Side-chain changes in a minibinder against phosphocarrier protein NPr

The binder covers a surface of the gammaproteobacterial phosphocarrier protein NPr formed by helices and their adjoining loops. Histidines, an arginine and a lysine border a nonpolar patch there, and the 89-residue binder meets it with helix 2, helix 3 and the loop between them. All structures and binding changes described here are computed predictions, not observations.

Target sequence: MLKEVVRISNQHGIHARPAGVLAKACAQYQSRIEMIYEGKVIKGKSIMSILGAGIKGRGSLEIICSGSDEQEAMAKLKVLFADGFGFD

Starting binder sequence, the initial lead: SPSMTRAEAKAELIRLLRALRRTTSPEERARIKARINEVLVELFLQEVPERFESEEQRRAVERRWLRYVRAVMALAEVGDDDDIDIDLD

Backbone model:
């Protein structure tokens, strides 16, 4: 199990297309992927969970990866959050 | 390019919802639900604009999609396969 805090660098948060990009990236891994945002547990593979969480920009969240490919999953997610999902 | 067309994705969702209603194994149901989510993500990425004219437009699009995804998942829990309708249009 890996736990890391990441910054949400994009201005508008994990809305619309970033939410889809995040869900798609998480779905490529066998690991369980959860995010903790403002005390809420978000299922990283669920587009419904991500959209429903209302993740705002310029904040932080904790990523939790558990599974056989947890290191690869964490590495990919850290890059996505650092790049702002290809948006502002 | 998407791996499937909009029409193919909608047809796949109907097929998966029907399969889910007929499946009792928890492991098989979980696999079907995961596949439904993957198809929903593909549709979402095809349908949601890369840019919005306003914050209000963006929020309206997000609310519509959240309602749609919730409606699709709710259909998996309701028993009558003959009435499945998941038209985005």
């Amino acid at each position: 199990m890996l736990k890391e805090v990441v910054r949400i660098s994009n201005q508008h948060g994990i809305h619309a297309r970033p939410a889809g990009v995040l869900a798609k990236a998480c779905a490529q891994y066998q690991s369980r992927i959860e995010m903790i945002y403002e005390g809420k547990v978000i299922k990283g593979k669920s587009i419904m969970s991500i959209l429903g969480a209302g993740i705002k920009g310029r904040g932080s969240l904790e990523i939790i990866c558990s599974g056989s490919d947890e290191q690869e999953a964490m590495a990919k997610l850290k890059v996505l959050f650092a790049d702002g999902f290809g948006f502002d | 390019s998407p791996s499937m067309t909009r029409a193919e994705a909608k047809a796949e969702l109907i097929r998966l919802l029907r399969a889910l209603r007929r499946t009792t194994s928890p492991e098989e149901r979980a696999r079907i639900k995961a596949r439904i989510n993957e198809v929903l993500v593909e549709l979402f990425l095809q349908e949601v604009p890369e840019r919005f004219e306003s914050e209000e437009q963006r929020r309206a699009v997000e609310r519509r999609w959240l309602r749609y995804v919730r409606a699709v998942m709710a259909l998996a829990e309701v028993g009558d396969d003959d009435d499945i309708d998941i038209d985005l249009d």

The first design makes the binder substitutions E42K, E55K and L66N. E42 forms a salt bridge with target K24, E55 grazes target H12, and L66 rests against target M48, L51 and G52. After these substitutions, the binder shows a large predicted loss in affinity. No reliable pose emerges, possibly because K42 faces a like charge and N66 brings a polar group to a nonpolar patch.

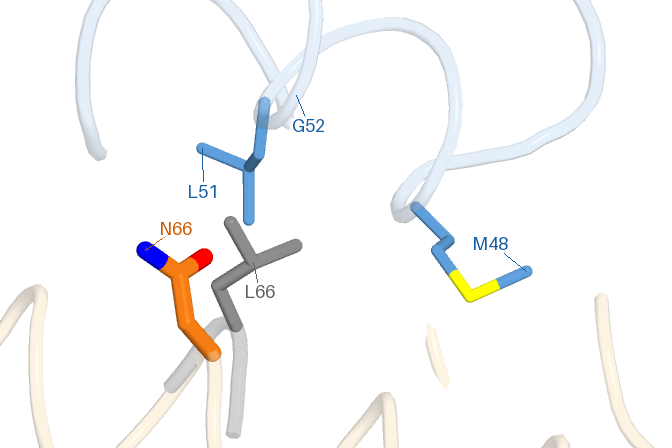
L66N laid onto the earlier pose beside target M48, L51 and G52, with the old side chain gray, the new one orange and target residues blue. Here and below, any dashes link polar atoms that lie close in one sampled model; the description keeps to bonds found in a majority of the models.

The next design pairs N37E with E62D. N37 hydrogen-bonds to the backbone of target K45 and I47, while E62 contacts target H15 and A16. The net prediction is essentially unaffected binding, so the lead stands. E37 bonds to target S46 and the I47 backbone, and D62 keeps its predecessor's contacts, suggesting an even exchange.

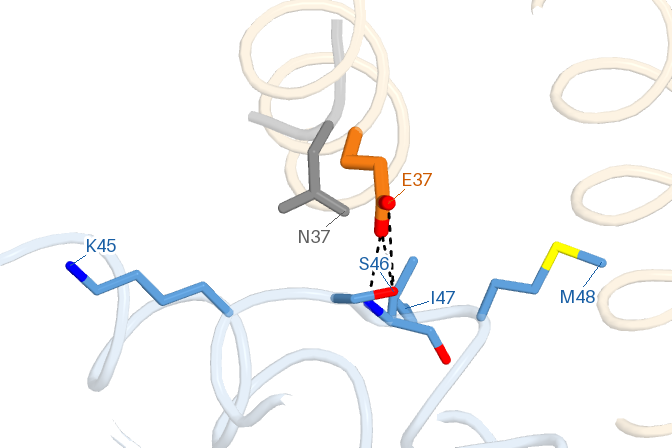
N37E beside target K45, S46, I47 and M48.

N37A, E62D and L66I alter the same two positions along with the leucine against target M48, L51 and G52. These substitutions undermine the modelled interaction. A37 makes no lasting contact, and I66 reaches only target L51. Alanine's side chain cannot hydrogen-bond to the target backbone, which may contribute.

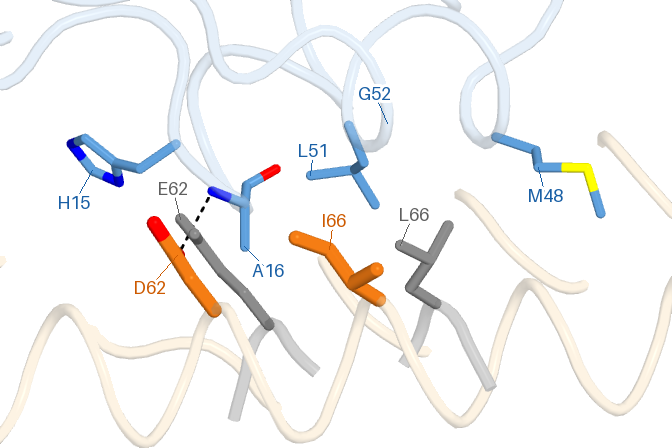
E62D and L66I near target H15, A16, M48, L51 and G52.

N37E, at that backbone-binding position, is next combined with F44L, replacing a ring that contacts target A16, G20, I47 and L51. With these swapped in, the design is predicted to bind more strongly and becomes the current lead. E37 bonds to target S46 and the I47 backbone and reaches M48, while L44 sits against target A16 and R17. The smaller residue may let helix 2 settle differently, although its effect is not isolated.

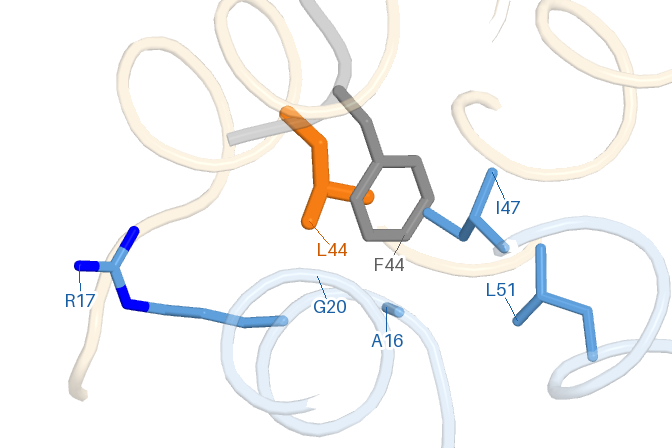
F44L among target A16, R17, G20, I47 and L51.

L44V and L45D replace neighbouring leucines, the first against target A16 and R17, the second against target R17 and G20. The computed call is weakened binding relative to the current lead. V44 keeps its partners and D45 forms salt bridges with target R17 and K24, but binder E42 loses its own bridge. The new charge pairs may not repay the lost nonpolar cover.

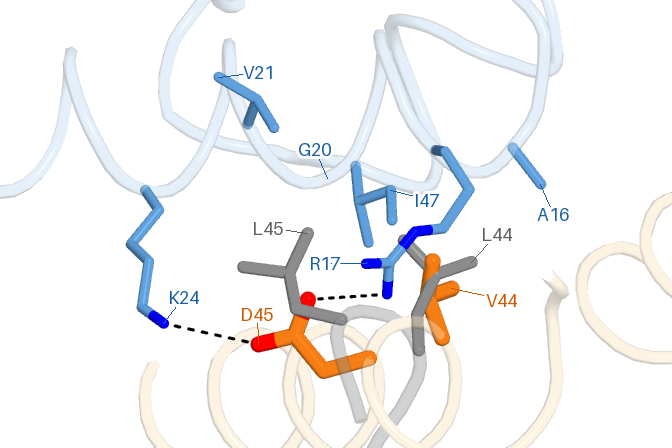
L44V and L45D near target A16, R17, G20 and K24.

V41I and L45S change the valine touching target G20 and I47 and the leucine touching target R17 and G20. For this variant, binding is expected to decrease sharply. The binder cannot be placed reliably, so crowding at position 41 and lost packing at 45 remain only possible causes.

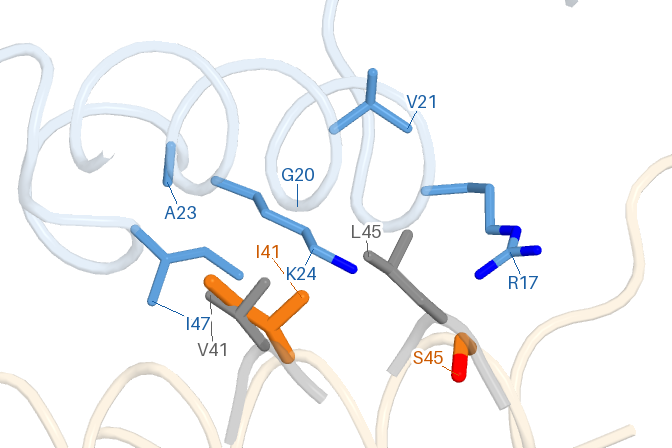
V41I and L45S near target R17, G20, K24 and I47.

L44F, E62D and L66Q follow. L44 contacts target A16 and R17, E62 hydrogen-bonds to target H15, and L66 touches target L51. After these substitutions, predicted affinity falls below that of the current lead. F44 adds target G20 and I47 to its contacts, while D62 and Q66 retain the old partners. The contacts do not readily explain the loss, though glutamine may suit target L51 poorly.

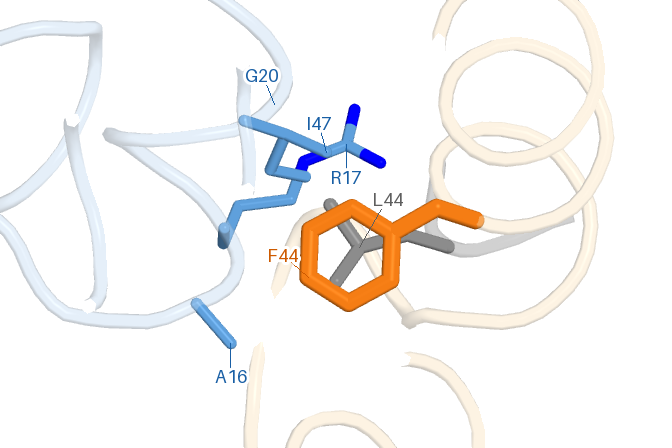
L44F beside target A16, R17, G20 and I47.

E37M and E55L replace the glutamate bonded to target S46 and the I47 backbone and the one brushing target H12. The predicted result is much poorer binding, with no dependable pose. Methionine cannot reproduce the carboxylate's hydrogen bonds, which probably matters more than the peripheral change at 55.

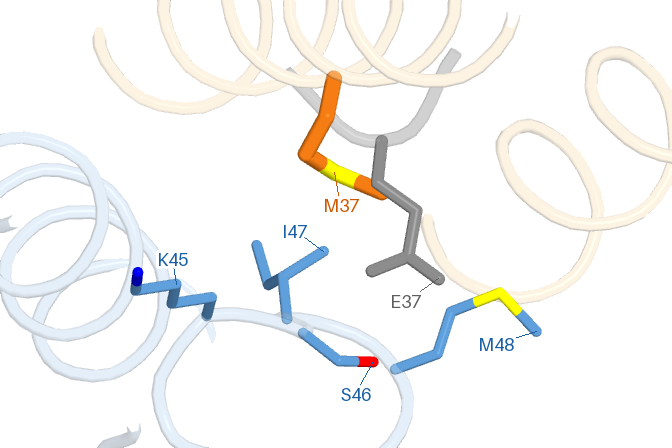
E37M beside target K45, S46, I47 and M48.

L45S and E62D alter the leucine over target R17 and G20 and the glutamate at target H15 and A16. Together they weaken the computed interaction. S45 only skims target R17, and D62 stays against target H15 while bonding to the A16 backbone. Serine is probably too small and polar to stand in for leucine.

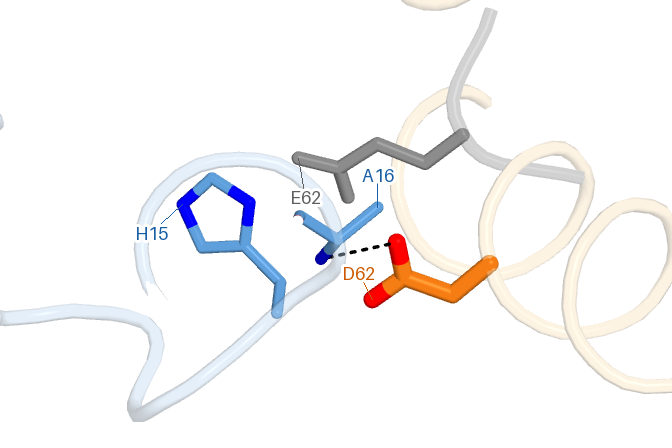
E62D beside target H15 and A16.

In helix 3, L66I and R70P change a leucine touching target L51 and an arginine that hardly reaches target M48. With both in place, the design ends up a stronger predicted binder and becomes the current lead. Their own contacts stay the same, but binder E37 gains a bond to the target M48 backbone and binder L44 reaches target I47. Proline may reshape the helix, though the local contacts leave the gain unexplained.

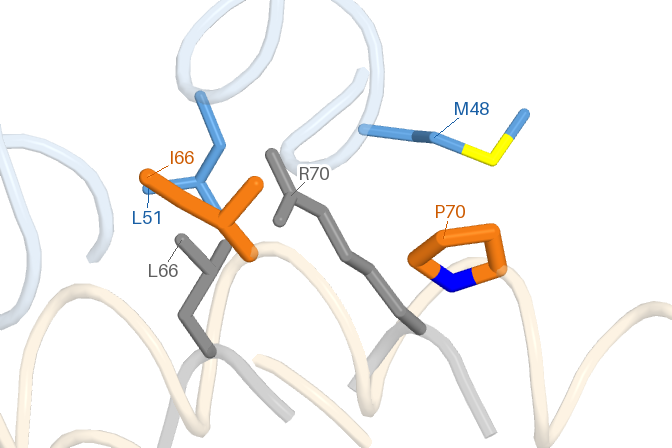
L66I and R70P beside target M48 and L51.

E37L, L44Y and E50Y come next. E37 bonds to target S46 and the adjacent backbone, L44 touches target A16 and I47, and E50 forms a salt bridge with target R17. The prediction is greatly weakened binding, without a credible pose. Removing both carboxylates while adding a bulky ring at 44 plausibly disrupts several anchors at once.

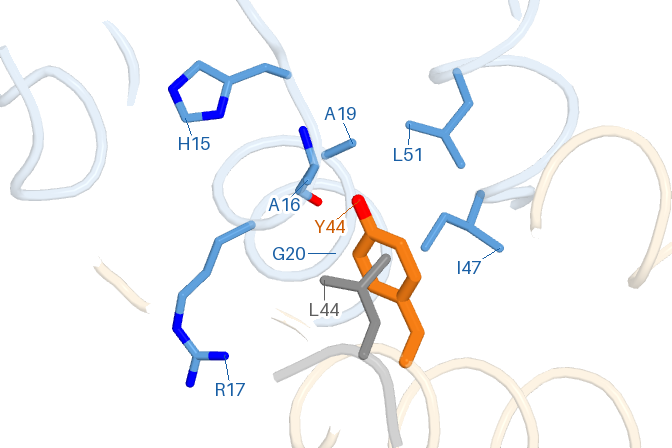
L44Y among target A16, R17, G20, I47 and L51.

E50F and R58Y put aromatic rings in place of the partners of target R17 and H12, respectively. Binding is expected to decrease relative to the current lead. F50 still lies against target R17, and Y58 touches target H12 and H15. The lost salt bridge may outweigh the added packing.

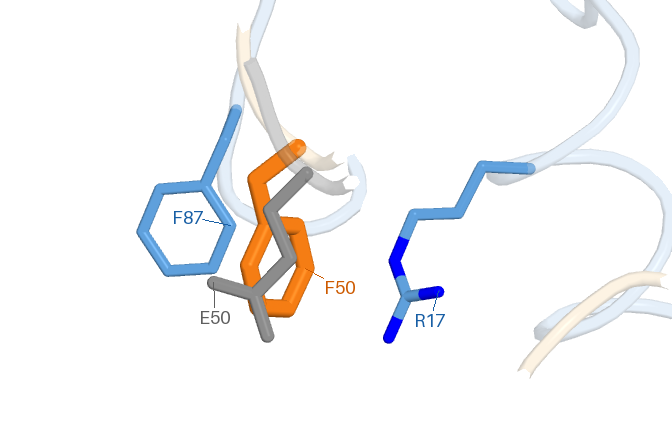
E50F beside target R17 and F87.

E37G, E42P and E55R replace the glutamates that bond to target S46, pair with target K24 and graze target H12. After these substitutions, the binder shows a steep drop in computed affinity and has no well-defined placement. Glycine and proline remove polar contacts and may also destabilize helix 2.

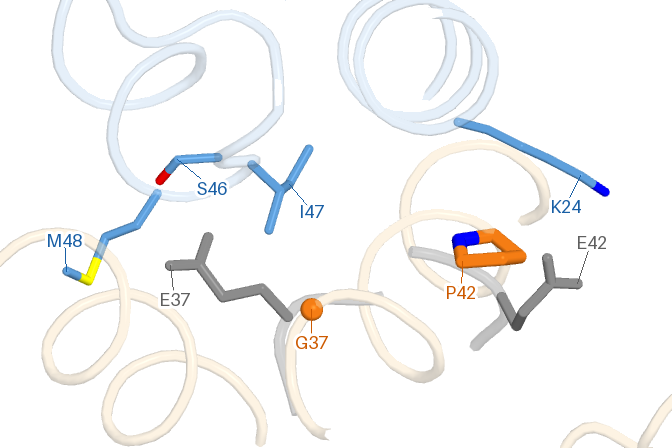
E37G and E42P laid onto the earlier pose beside target K24, S46, I47 and M48.

Q46L and V61I, at positions without lasting target contact, are combined with E62D, where the glutamate rests on target H15. The net prediction is improved binding, and this design becomes the current lead. D62 hydrogen-bonds to target H15 and the A16 backbone, and the backbone of binder S1 bonds to target K24. L46 and I61 still make no steady contact. Since E62D also appears in level and weaker designs, any benefit from it probably depends on its surroundings.

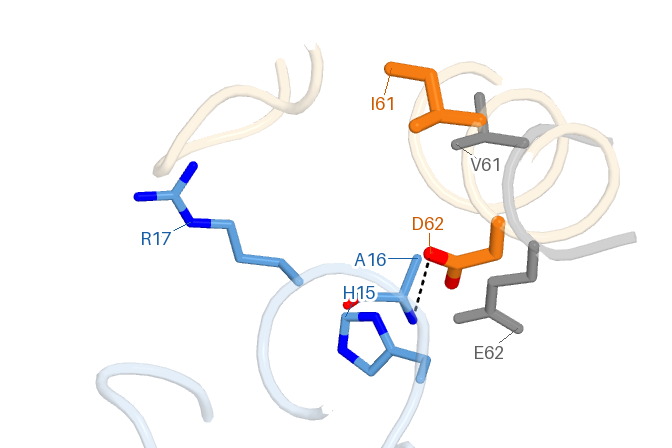
E62D and V61I near target H15, A16 and R17.

E55Q and D62Q turn two acids into amides, one just reaching target H12 and the other bonded to target H15 and A16. The modelled interaction is largely undisturbed, and the lead is retained. Q55 gains a hydrogen bond to target H12, while Q62 touches target H15 but loses the aspartate's bonds. These effects may cancel.

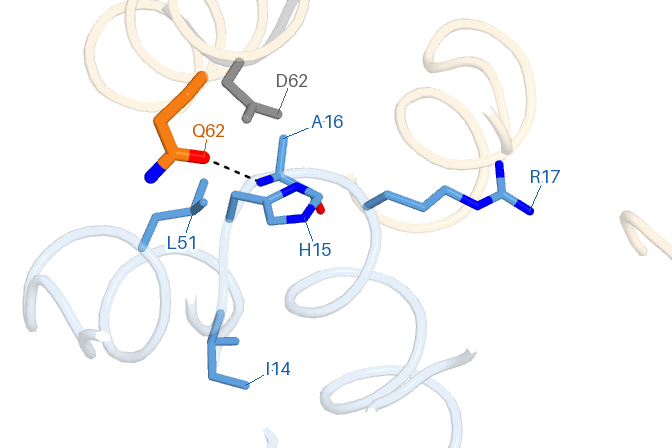
D62Q near target I14, H15, A16, R17 and L51.

L44A, E50A and F52G trim side chains that contact, in turn, target A16 and I47, target R17, and target H15 and F87. With these swapped in, the design ends up a far weaker predicted binder. The pose shifts, A44 makes only glancing contact, and A50 and G52 disengage. The original side chains likely help seat this end of the interface together.

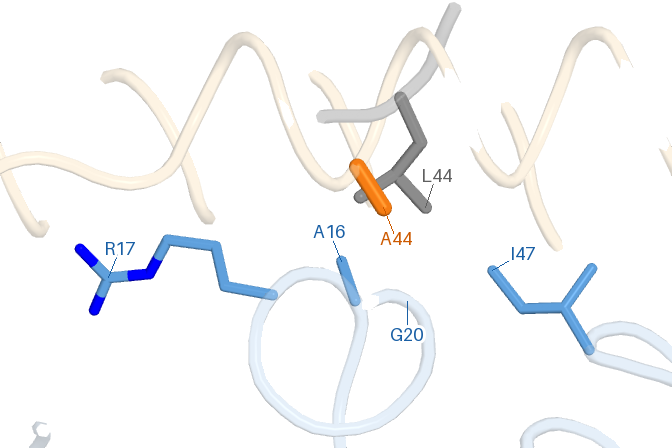
L44A beside target A16, R17, G20 and I47.

E37W and V41I enlarge the glutamate bonded to target S46, I47 and M48 and the valine against target G20, K24 and I47. The computed call is much weaker binding than the current lead. W37 lies on target I47 and M48 without those hydrogen bonds, and I41 trades target I47 for A23. Nonpolar bulk appears to be a poor replacement for the polar anchor, and isoleucine may add strain.

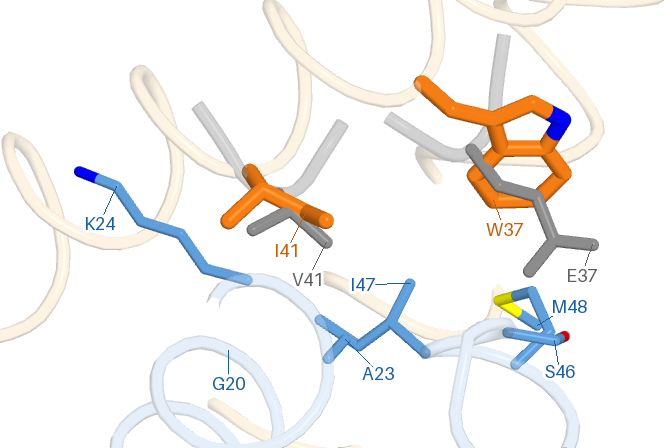
V41I and E37W near target G20, A23, K24, S46, I47 and M48.

P2E, E50R and D62Y change a proline grazing target K24, the glutamate paired with target R17, and the aspartate bonded to target H15 and A16. For this variant, binding is expected to decrease greatly, and no reliable pose is found. R50 may repel target R17, while tyrosine may be too large for the site at 62.

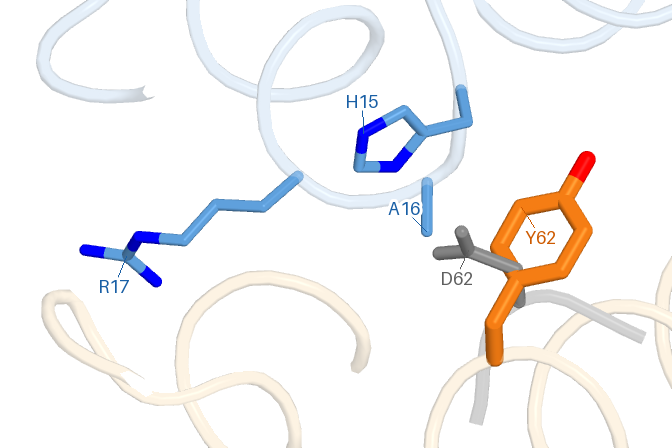
D62Y beside target H15, A16 and R17.

The best design overall carries N37E, F44L, Q46L, V61I, E62D, L66I and R70P. It is predicted to bind far better than the starting design, with a confidently modelled interface.

Final binder sequence: SPSMTRAEAKAELIRLLRALRRTTSPEERARIKARIEEVLVELLLLEVPERFESEEQRRAIDRRWIRYVPAVMALAEVGDDDDIDIDLD

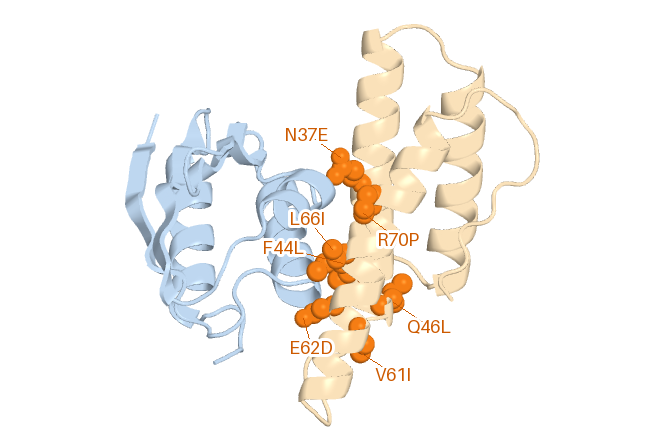
The whole final complex, with the target pale blue, the binder pale orange and the side chains that differ from the start as orange spheres.

The predictions favor a nonpolar centre with acidic side chains around it. At the centre, binder V41, L44 and L45 cover target A16, G20 and I47 and lie along R17 and K24. Leucine appears to suit positions 44 and 45: designs that move from it to a smaller or aromatic residue at 44, or to serine or aspartate at 45, all fare worse. Binder V69 and M73 cover target M48, and binder F52 lies against target H15 and F87. Position 66 appears best kept nonpolar.

At the rim, the predictions favor glutamate at binder position 37, hydrogen-bonded to target S46 and the I47 and M48 backbone, and glutamates at 42 and 50, paired with target K24 and R17. Position 62 takes a modest polar side chain beside target H15, with aspartate in the best design and glutamine tolerated alongside E55Q. The changes to avoid are positive charges facing target K24 or R17, loss of hydrogen bonding at 37, and stripping the loop side chains at 50 and 52. Because every design changes several residues together, these preferences are inferences from combinations.